# Reshaping a minibinder for an S4 domain-containing protein from Neomegalonema

Target sequence: MKRDGRGGAKSAPPEALAESSEESGGARRLDKWLFAARWFRTRAAAAEAVASGAVRRNGIRCVKPGQTLNPGDVLTIRRARDVALIRVLAFADRRGGAEQAQGLYQEIGSDHAEPDLASKDARA

Starting binder: GPPPPSDEEMNKINKEIVKALEKIIIKLRERIKKTKDKKRKKKLKEDLRVTIETRRRIVKEMQQ

The predicted pose of the binder on its target:
């Protein structure tokens, strides 16, 4: 008889690790996030924009579509006719509707700034 | 993937970004002046700080 060695309380760190697959898992890729947040119409367009140098992370050009994002990262997104400055607030496993996408970031300098949506301190 | 932009193309991209950030800075300063709520004003000042810092980093990169 074998004790459960899977993530319980044995070799794994705190329970945060056991749940890490949902917190920021595969959705933390820059290209997936840009697609999920509806900055680009397709995942391929997001990846091309990153590879071509149209996206900066914390002021530094990021050309790897798979670059991992963190909450609070500031992205500069250059598109055909505009540039947006946004703060990453959250991640999604898949692309949802427009309202869900707006909850993933806060646009800096926009009249639609709602900083309390995802910045509920550390309580949530 | 697409070929990387030339130095001239990247410089043009950076200039467009800097110009957009300057517009955002102006907008944030105007909004800060009009905001009475101290909590909201503090948030706007943080946004302003981040925007100015982002612009500064890009300008520094253009100096390379």
């Amino acid at each position: 008889m074998k004790r459960d060695g899977r993530g319980g309380a044995k070799s794994a760190p705190p329970e945060a690790l056991a749940e890490s697959s949902e917190e920021s898992g595969g959705a933390r890729r820059l290209d997936k996030w840009l697609f999920a947040a509806r900055w680009f119409r397709t995942r391929a367009a997001a990846a091309e924009a990153v590879a071509s140098g149209a996206v900066r992370r914390n002021g530094i050009r990021c050309v790897k579509p798979g670059q991992t994002l963190n909450p609070g990262d500031v992205l500069t997104i250059r598109r055909a006719r505009d540039v947006a400055l946004i703060r990453v607030l959250a991640f999604a496993d898949r692309r949802g509707g427009a309202e869900q996408a707006q909850g993933l970031y806060q646009e800096i300098g926009s009249d639609h700034a709602e900083p309390d949506l995802a910045s509920k301190d550390a309580r949530a | 993937g697409p070929p990387p932009p030339s130095d001239e193309e990247m410089n043009k991209i950076n200039k467009e970004i800097v110009k957009a950030l300057e517009k955002i800075i102006i907008k944030l300063r105007e909004r800060i002046k009009k905001t009475k709520d101290k909590k909201r004003k503090k948030k706007l000042k943080e946004d302003l700080r981040v925007t100015i810092e982002t612009r500064r980093r890009i300008v520094k990169e253009m100096q390379q």

Every structure and binding effect here is a computed best guess, not a measurement.

## p.Ala20Ser and p.Lys27Glu

In the binder's first helix, Ala20 rested against target Val83, while Lys27 grazed target Gly109. This candidate's predicted affinity fell far below the starting design's, which remained the incumbent. Both contacts survived, but binder Ile24 left target Ile108. A hydroxyl beside greasy valine, or the charge reversal, may have been costly.

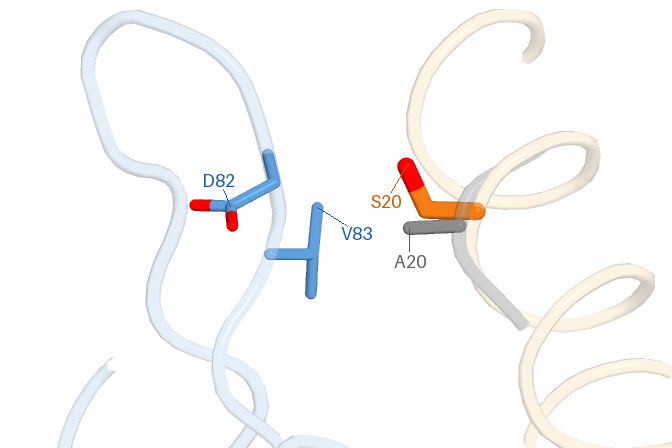
Binder p.Ala20Ser near target Asp82 and Val83, with the old side chain gray, the new one orange and target residues blue. Here and below, any dashes link polar atoms that lie close in one sampled model; the description keeps to bonds found in a majority of the models.

## p.Glu16Gln and p.Glu61Phe

Binder Glu16, in the first helix, and Glu61, in the second, formed salt bridges with target Arg78 and Arg56, respectively. With both substitutions applied, binding was presumably much reduced. Gln16 managed a hydrogen bond to Arg78, and Phe61 only brushed Arg56. Neutral side chains probably compensated poorly for those positive charges.

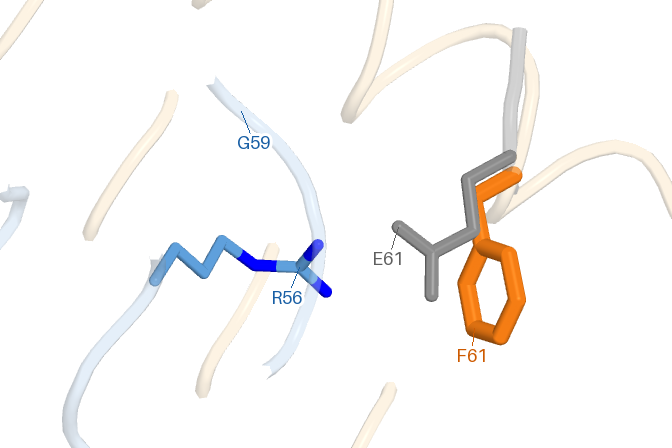
Binder p.Glu61Phe beside target Arg56 and Gly59.

## p.Glu16Gln and p.Ile17Val

Next to the binder's Glu16 bridge, Ile17 lay against target Thr76 and Val83. Making these substitutions sent predicted binding sharply down. The binder shifted, taking Gln16 away from target Arg78 and Val17 onto target Val74 and Leu85. Losing a charge while shortening its neighbour may have loosened the helix's placement.

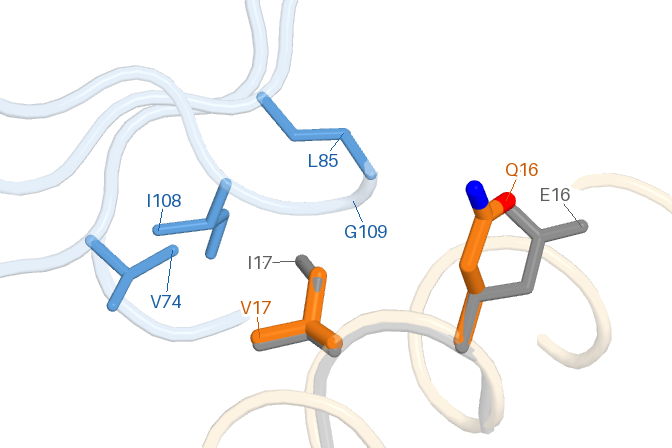
Binder p.Ile17Val and p.Glu16Gln with target Val74, Leu85, Ile108 and Gly109, the old binder overlaid on the new pose.

## p.Lys43Leu and p.Glu61Ile

On the binder's second helix, Lys43 skimmed target Gln106 and Glu61 paired with target Arg56. Modelled affinity diminished relative to the incumbent. Leu43 had no steady partner, Ile61 hardly reached Arg56, and the first helix's packing rearranged. The missing salt bridge was a plausible cause.

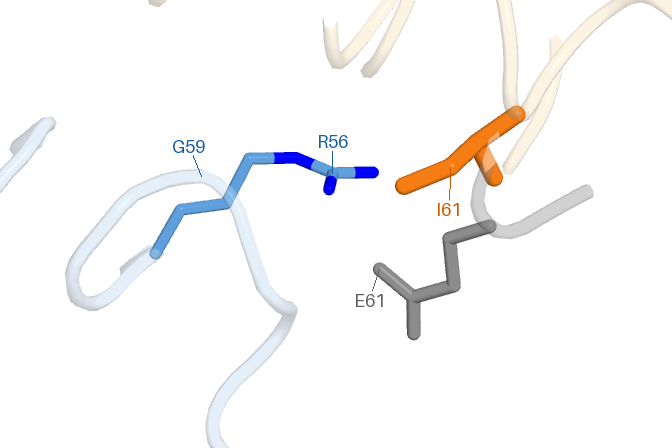
Binder p.Glu61Ile near target Arg56 and Gly59.

## p.Ile13Leu and p.Glu16Leu

Binder Ile13 and Glu16 both engaged target Arg78, one by packing and the other by charge. With two leucines there, binding was expected to be far weaker. Leu13 preserved the packing, but Leu16 only grazed target Arg78 and Val83, suggesting that hydrophobic bulk could not replace the acid.

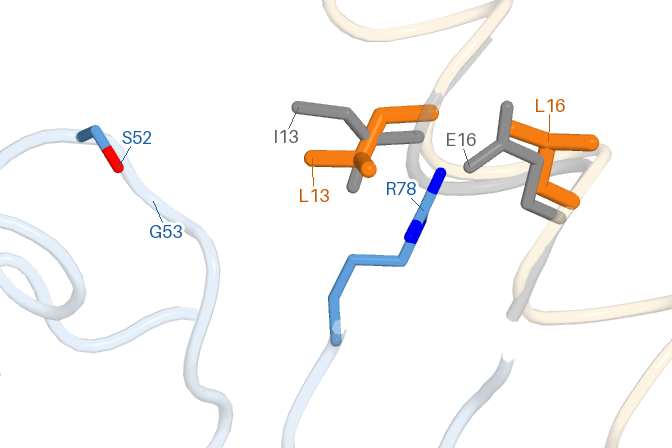
Binder p.Ile13Leu and p.Glu16Leu with target Ser52, Gly53 and Arg78.

## p.Ala20Arg and p.Ile58Lys

Binder Ala20 touched target Val83, and second-helix Ile58 leaned on target Arg56. These substitutions drove predicted binding steeply down. No reliable pose emerged, leaving the contacts unknown, although adding positive charges opposite an arginine-rich surface could have caused repulsion.

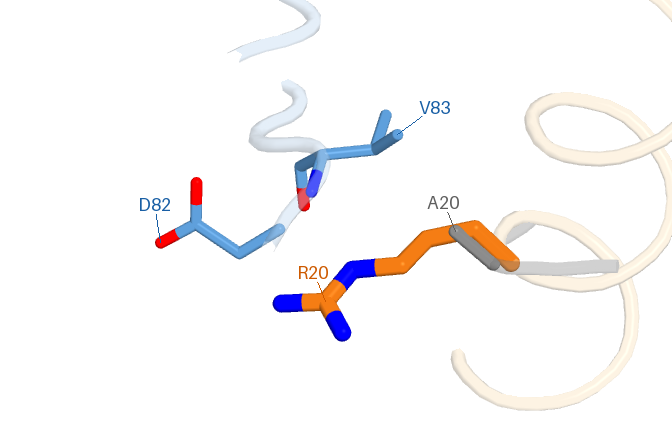
Binder p.Ala20Arg with target Asp82 and Val83, the candidate overlaid on the earlier design's pose.

## p.Pro2Val and p.Ala20Asp

Pro2, in the binder's opening loop, contacted target Ala51, while Ala20 met target Val83. Computed affinity dropped far below the incumbent's. Val2 moved to target Glu48. Asp20 hydrogen-bonded to the Val83 backbone but also pressed against target Asp82, perhaps a poor pairing of like charges. Binder Ile24 again left target Ile108.

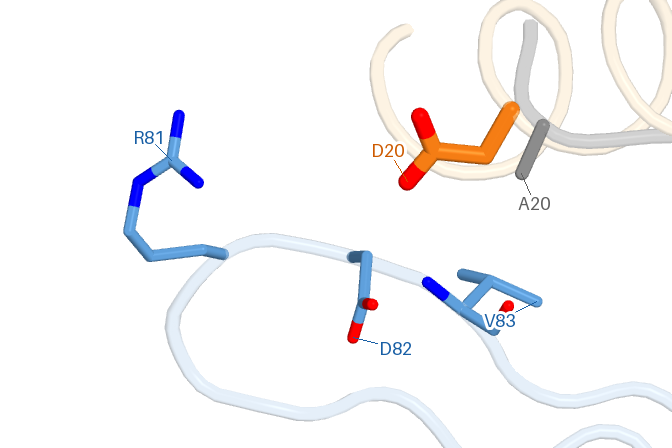
Binder p.Ala20Asp beside target Arg81, Asp82 and Val83.

## p.Val50Ile and p.Thr51Ser

Midway along the binder's second helix, Val50 and Thr51 sat on target strand residues Val74 and Leu85, respectively. With these substitutions, binding was presumably enhanced, and the candidate became the incumbent.

Ile50 stayed on Val74, while Ser51 made only light contact. Binder Ala20 and Lys23 gained target Asp111, although Leu21, Ile24 and Leu28 lost earlier packing contacts. Enlarging one side chain and trimming its neighbour may have let the helices settle better; neither change was tested alone.

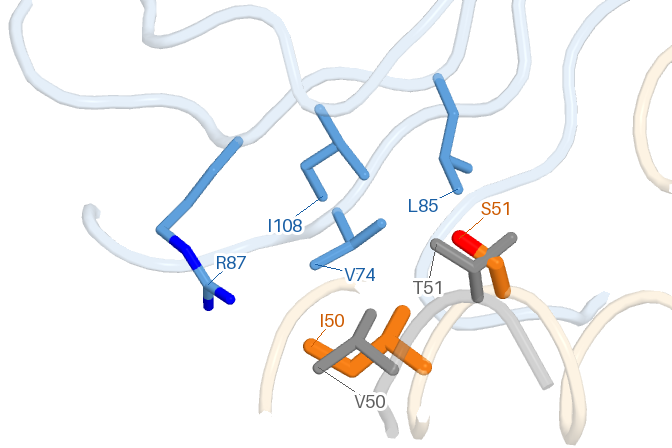
Binder p.Val50Ile and p.Thr51Ser with target Val74, Leu85, Arg87 and Ile108.

## p.Ile50Asp and p.Ile58Gln

These binder isoleucines covered target Val74 and Arg56, respectively. Replacing both lowered predicted binding greatly. Yet Asp50 gained a salt bridge to target Arg87, and position 58 hydrogen-bonded to target Arg56 and Gly59. The new bonds probably failed to repay the cost of stripping water from polar groups at hydrophobic packing sites.

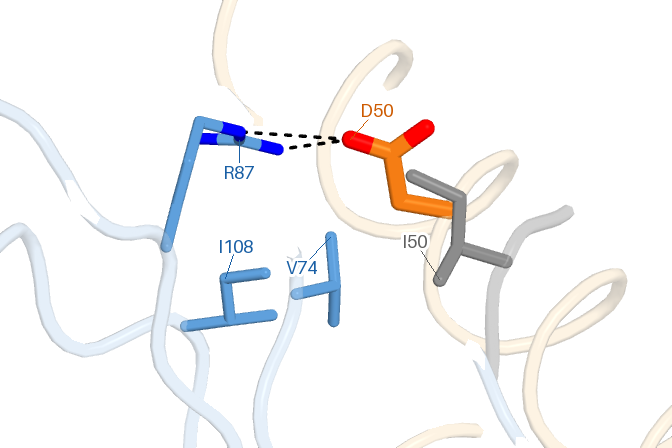
Binder p.Ile50Asp among target Val74, Arg87 and Ile108.

## p.Leu28Asp and p.Ile58Gln

Binder Leu28, in the first helix, now just brushed target Ile108, while Ile58 still rested on target Arg56. Modelled affinity fell well short of the incumbent's. The pose shifted, both new residues made only faint contact, and the binder lost Met10's packing and Glu16's salt bridge. The two hydrophobic residues may have helped position the helices.

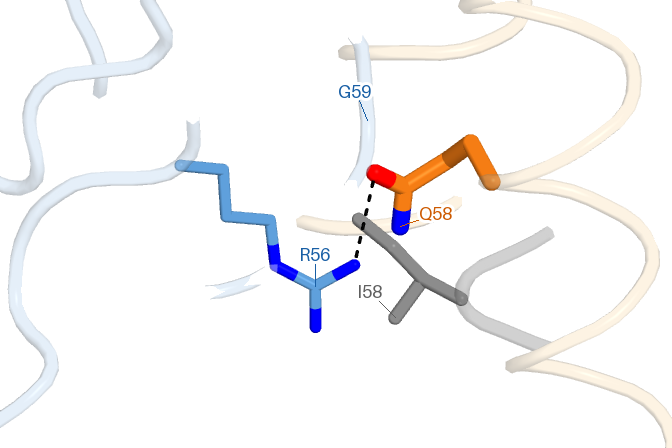
Binder p.Ile58Gln near target Arg56 and Gly59.

## p.Ile24Gly and p.Lys27Ser

Binder Ile24 lay against target Gly109 and Ser110, and Lys27 hydrogen-bonded to the backbone of target Ser110 and His112. With both shortened, binding was expected to be greatly reduced. Neither replacement held a steady contact, and binder Asp47 lost its bridge to target Arg87. Lost reach was a likely cause, and glycine also tends to destabilize helices.

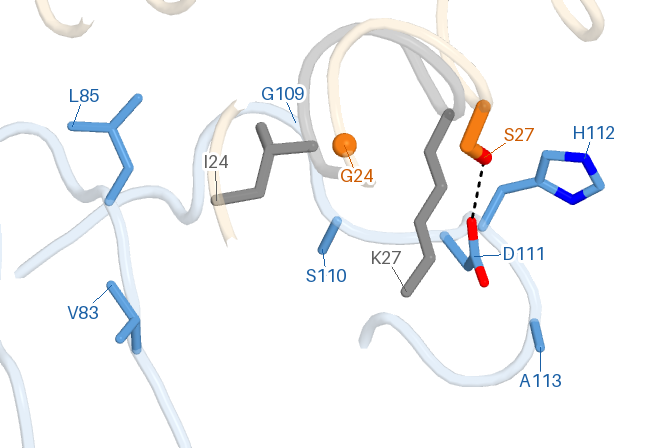
Binder p.Ile24Gly and p.Lys27Ser near target Gly109, Ser110, Asp111 and His112.

## p.Lys43Asn and p.Glu61Val

Binder Lys43 now hydrogen-bonded to target Gln106, and Glu61 retained its bridge to target Arg56. Making these substitutions pushed predicted binding far down. The binder shifted, with Asn43 out of steady contact and Val61 scarcely reaching Arg56. The second helix had apparently lost two polar tethers.

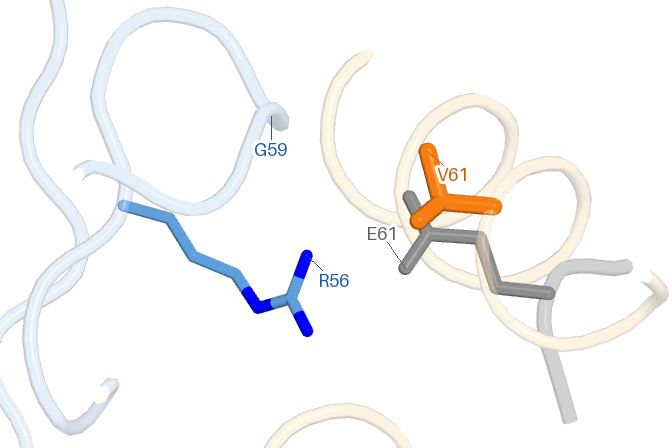
Binder p.Glu61Val near target Arg56 and Gly59.

## p.Lys23Glu and p.Glu61Ala

Binder Lys23 lay against target Asp111, and Glu61 paired with target Arg56. Computed affinity was much lower than the incumbent's. The pose moved, and neither new residue kept a partner. Glu23 may have been repelled by Asp111, while alanine offered Arg56 no countercharge.

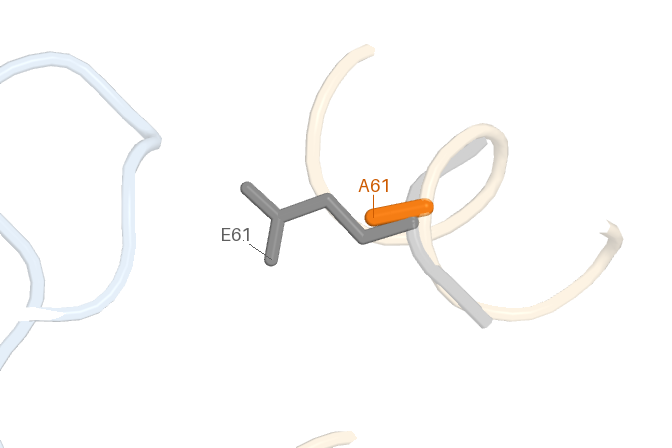
Binder p.Glu61Ala, the old binder overlaid on the new pose, with no target residue near enough to draw.

## p.Glu16Ala and p.Glu61Arg

These binder glutamates supplied the bridges to target Arg78 and Arg56. With both replaced, binding was presumably far weaker. No dependable pose was found, but removing one acid and reversing the other's charge plausibly spoiled the electrostatic match.

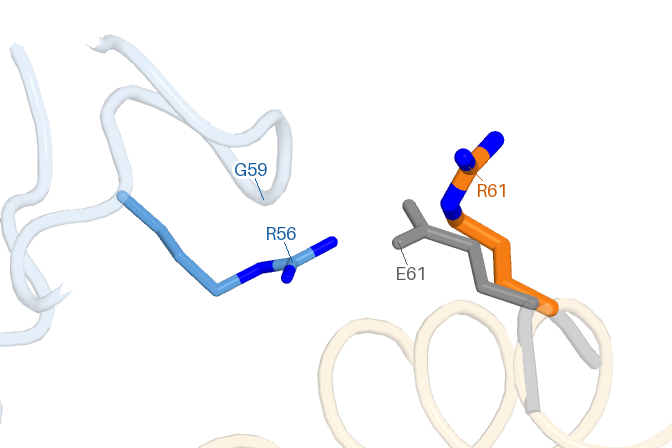
Binder p.Glu61Arg with target Arg56 and Gly59, the candidate overlaid on the earlier design's pose.

## p.Glu16Arg and p.Glu61Tyr

The same binder glutamates, facing target Arg78 and Arg56, changed again. Predicted binding went down. The binder adopted a different pose, with Arg16 on target Leu85 and Tyr61 on target Ile60. That alternative packing apparently did not make up for the lost bridges.

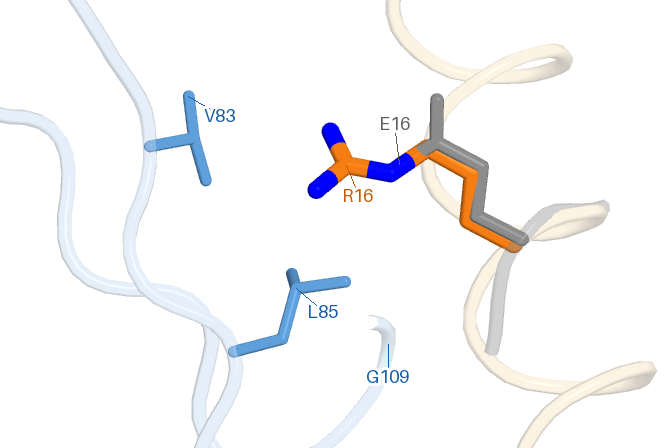
Binder p.Glu16Arg with target Val83, Leu85 and Gly109, the old binder overlaid on the new pose.

## p.Ile17Met and p.Asp47His

Binder Ile17 now contacted target Arg78 and Val83, while second-helix Asp47 bridged to target Arg87 and touched Ile108. Modelled affinity improved over the incumbent, and both substitutions were kept.

Met17 reached target Ala54, Arg56 and Thr76, and His47 nestled against target Gln106 and Ile108. Binder Glu46 took over the Arg87 bridge, and Ile50 gained target Ile108. Flexible methionine may have fitted the surface better while the neighbouring acid preserved charge pairing, but the two substitutions' contributions were not separated.

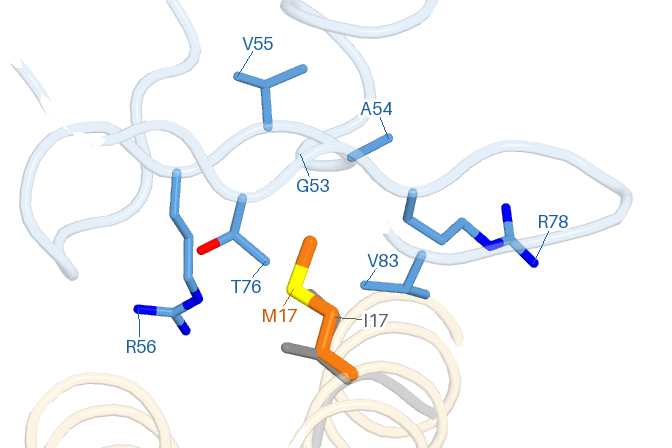
Binder p.Ile17Met with target Ala54, Arg56, Thr76, Arg78 and Val83.

## The resulting binder

The best design overall carried p.Ile17Met, p.Asp47His, p.Val50Ile and p.Thr51Ser. It was predicted to bind better than the starting binder, with a confidently modelled interface.

Final sequence: GPPPPSDEEMNKINKEMVKALEKIIIKLRERIKKTKDKKRKKKLKEHLRISIETRRRIVKEMQQ

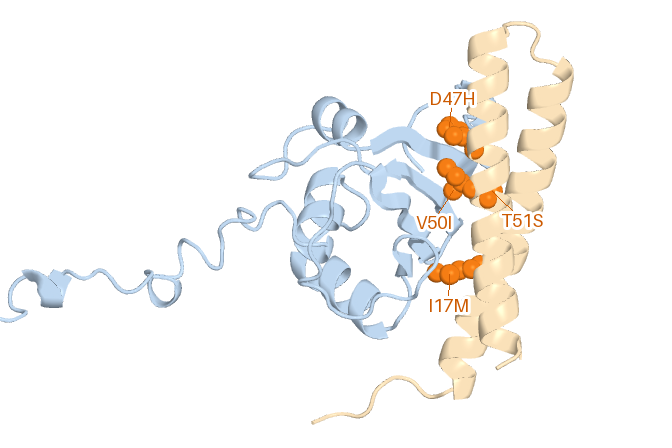
The whole final complex, with the target pale blue, the binder pale orange and side chains differing from the start as orange spheres.

## What this target wants

The predictions favored acids facing the target's arginines: binder Glu16 opposite Arg78, Glu61 opposite Arg56 and Arg61, and an acid at 46 or 47 opposite Arg87. Every candidate replacing Glu16 or Glu61 fared worse, though each carried two substitutions.

They also favored hydrophobic packing across the target's strands, with binder Met17 on Thr76 and its neighbours, Ile50 on Val74 and Ile108, Ile58 on Arg56, and small Ala20 on Val83. Binder His47 and Ser51 suited this arrangement, while Lys23, Ile24 and Lys27 held the target's loop-side stretch from Gly109 to Asp111.

The models argued against polar or charged replacements at binder positions 20, 50 and 58, acids at 23 and 27, and shortening 24 and 27 together. Extra hydrogen bonds did not rescue candidates that gave up hydrophobic side chains.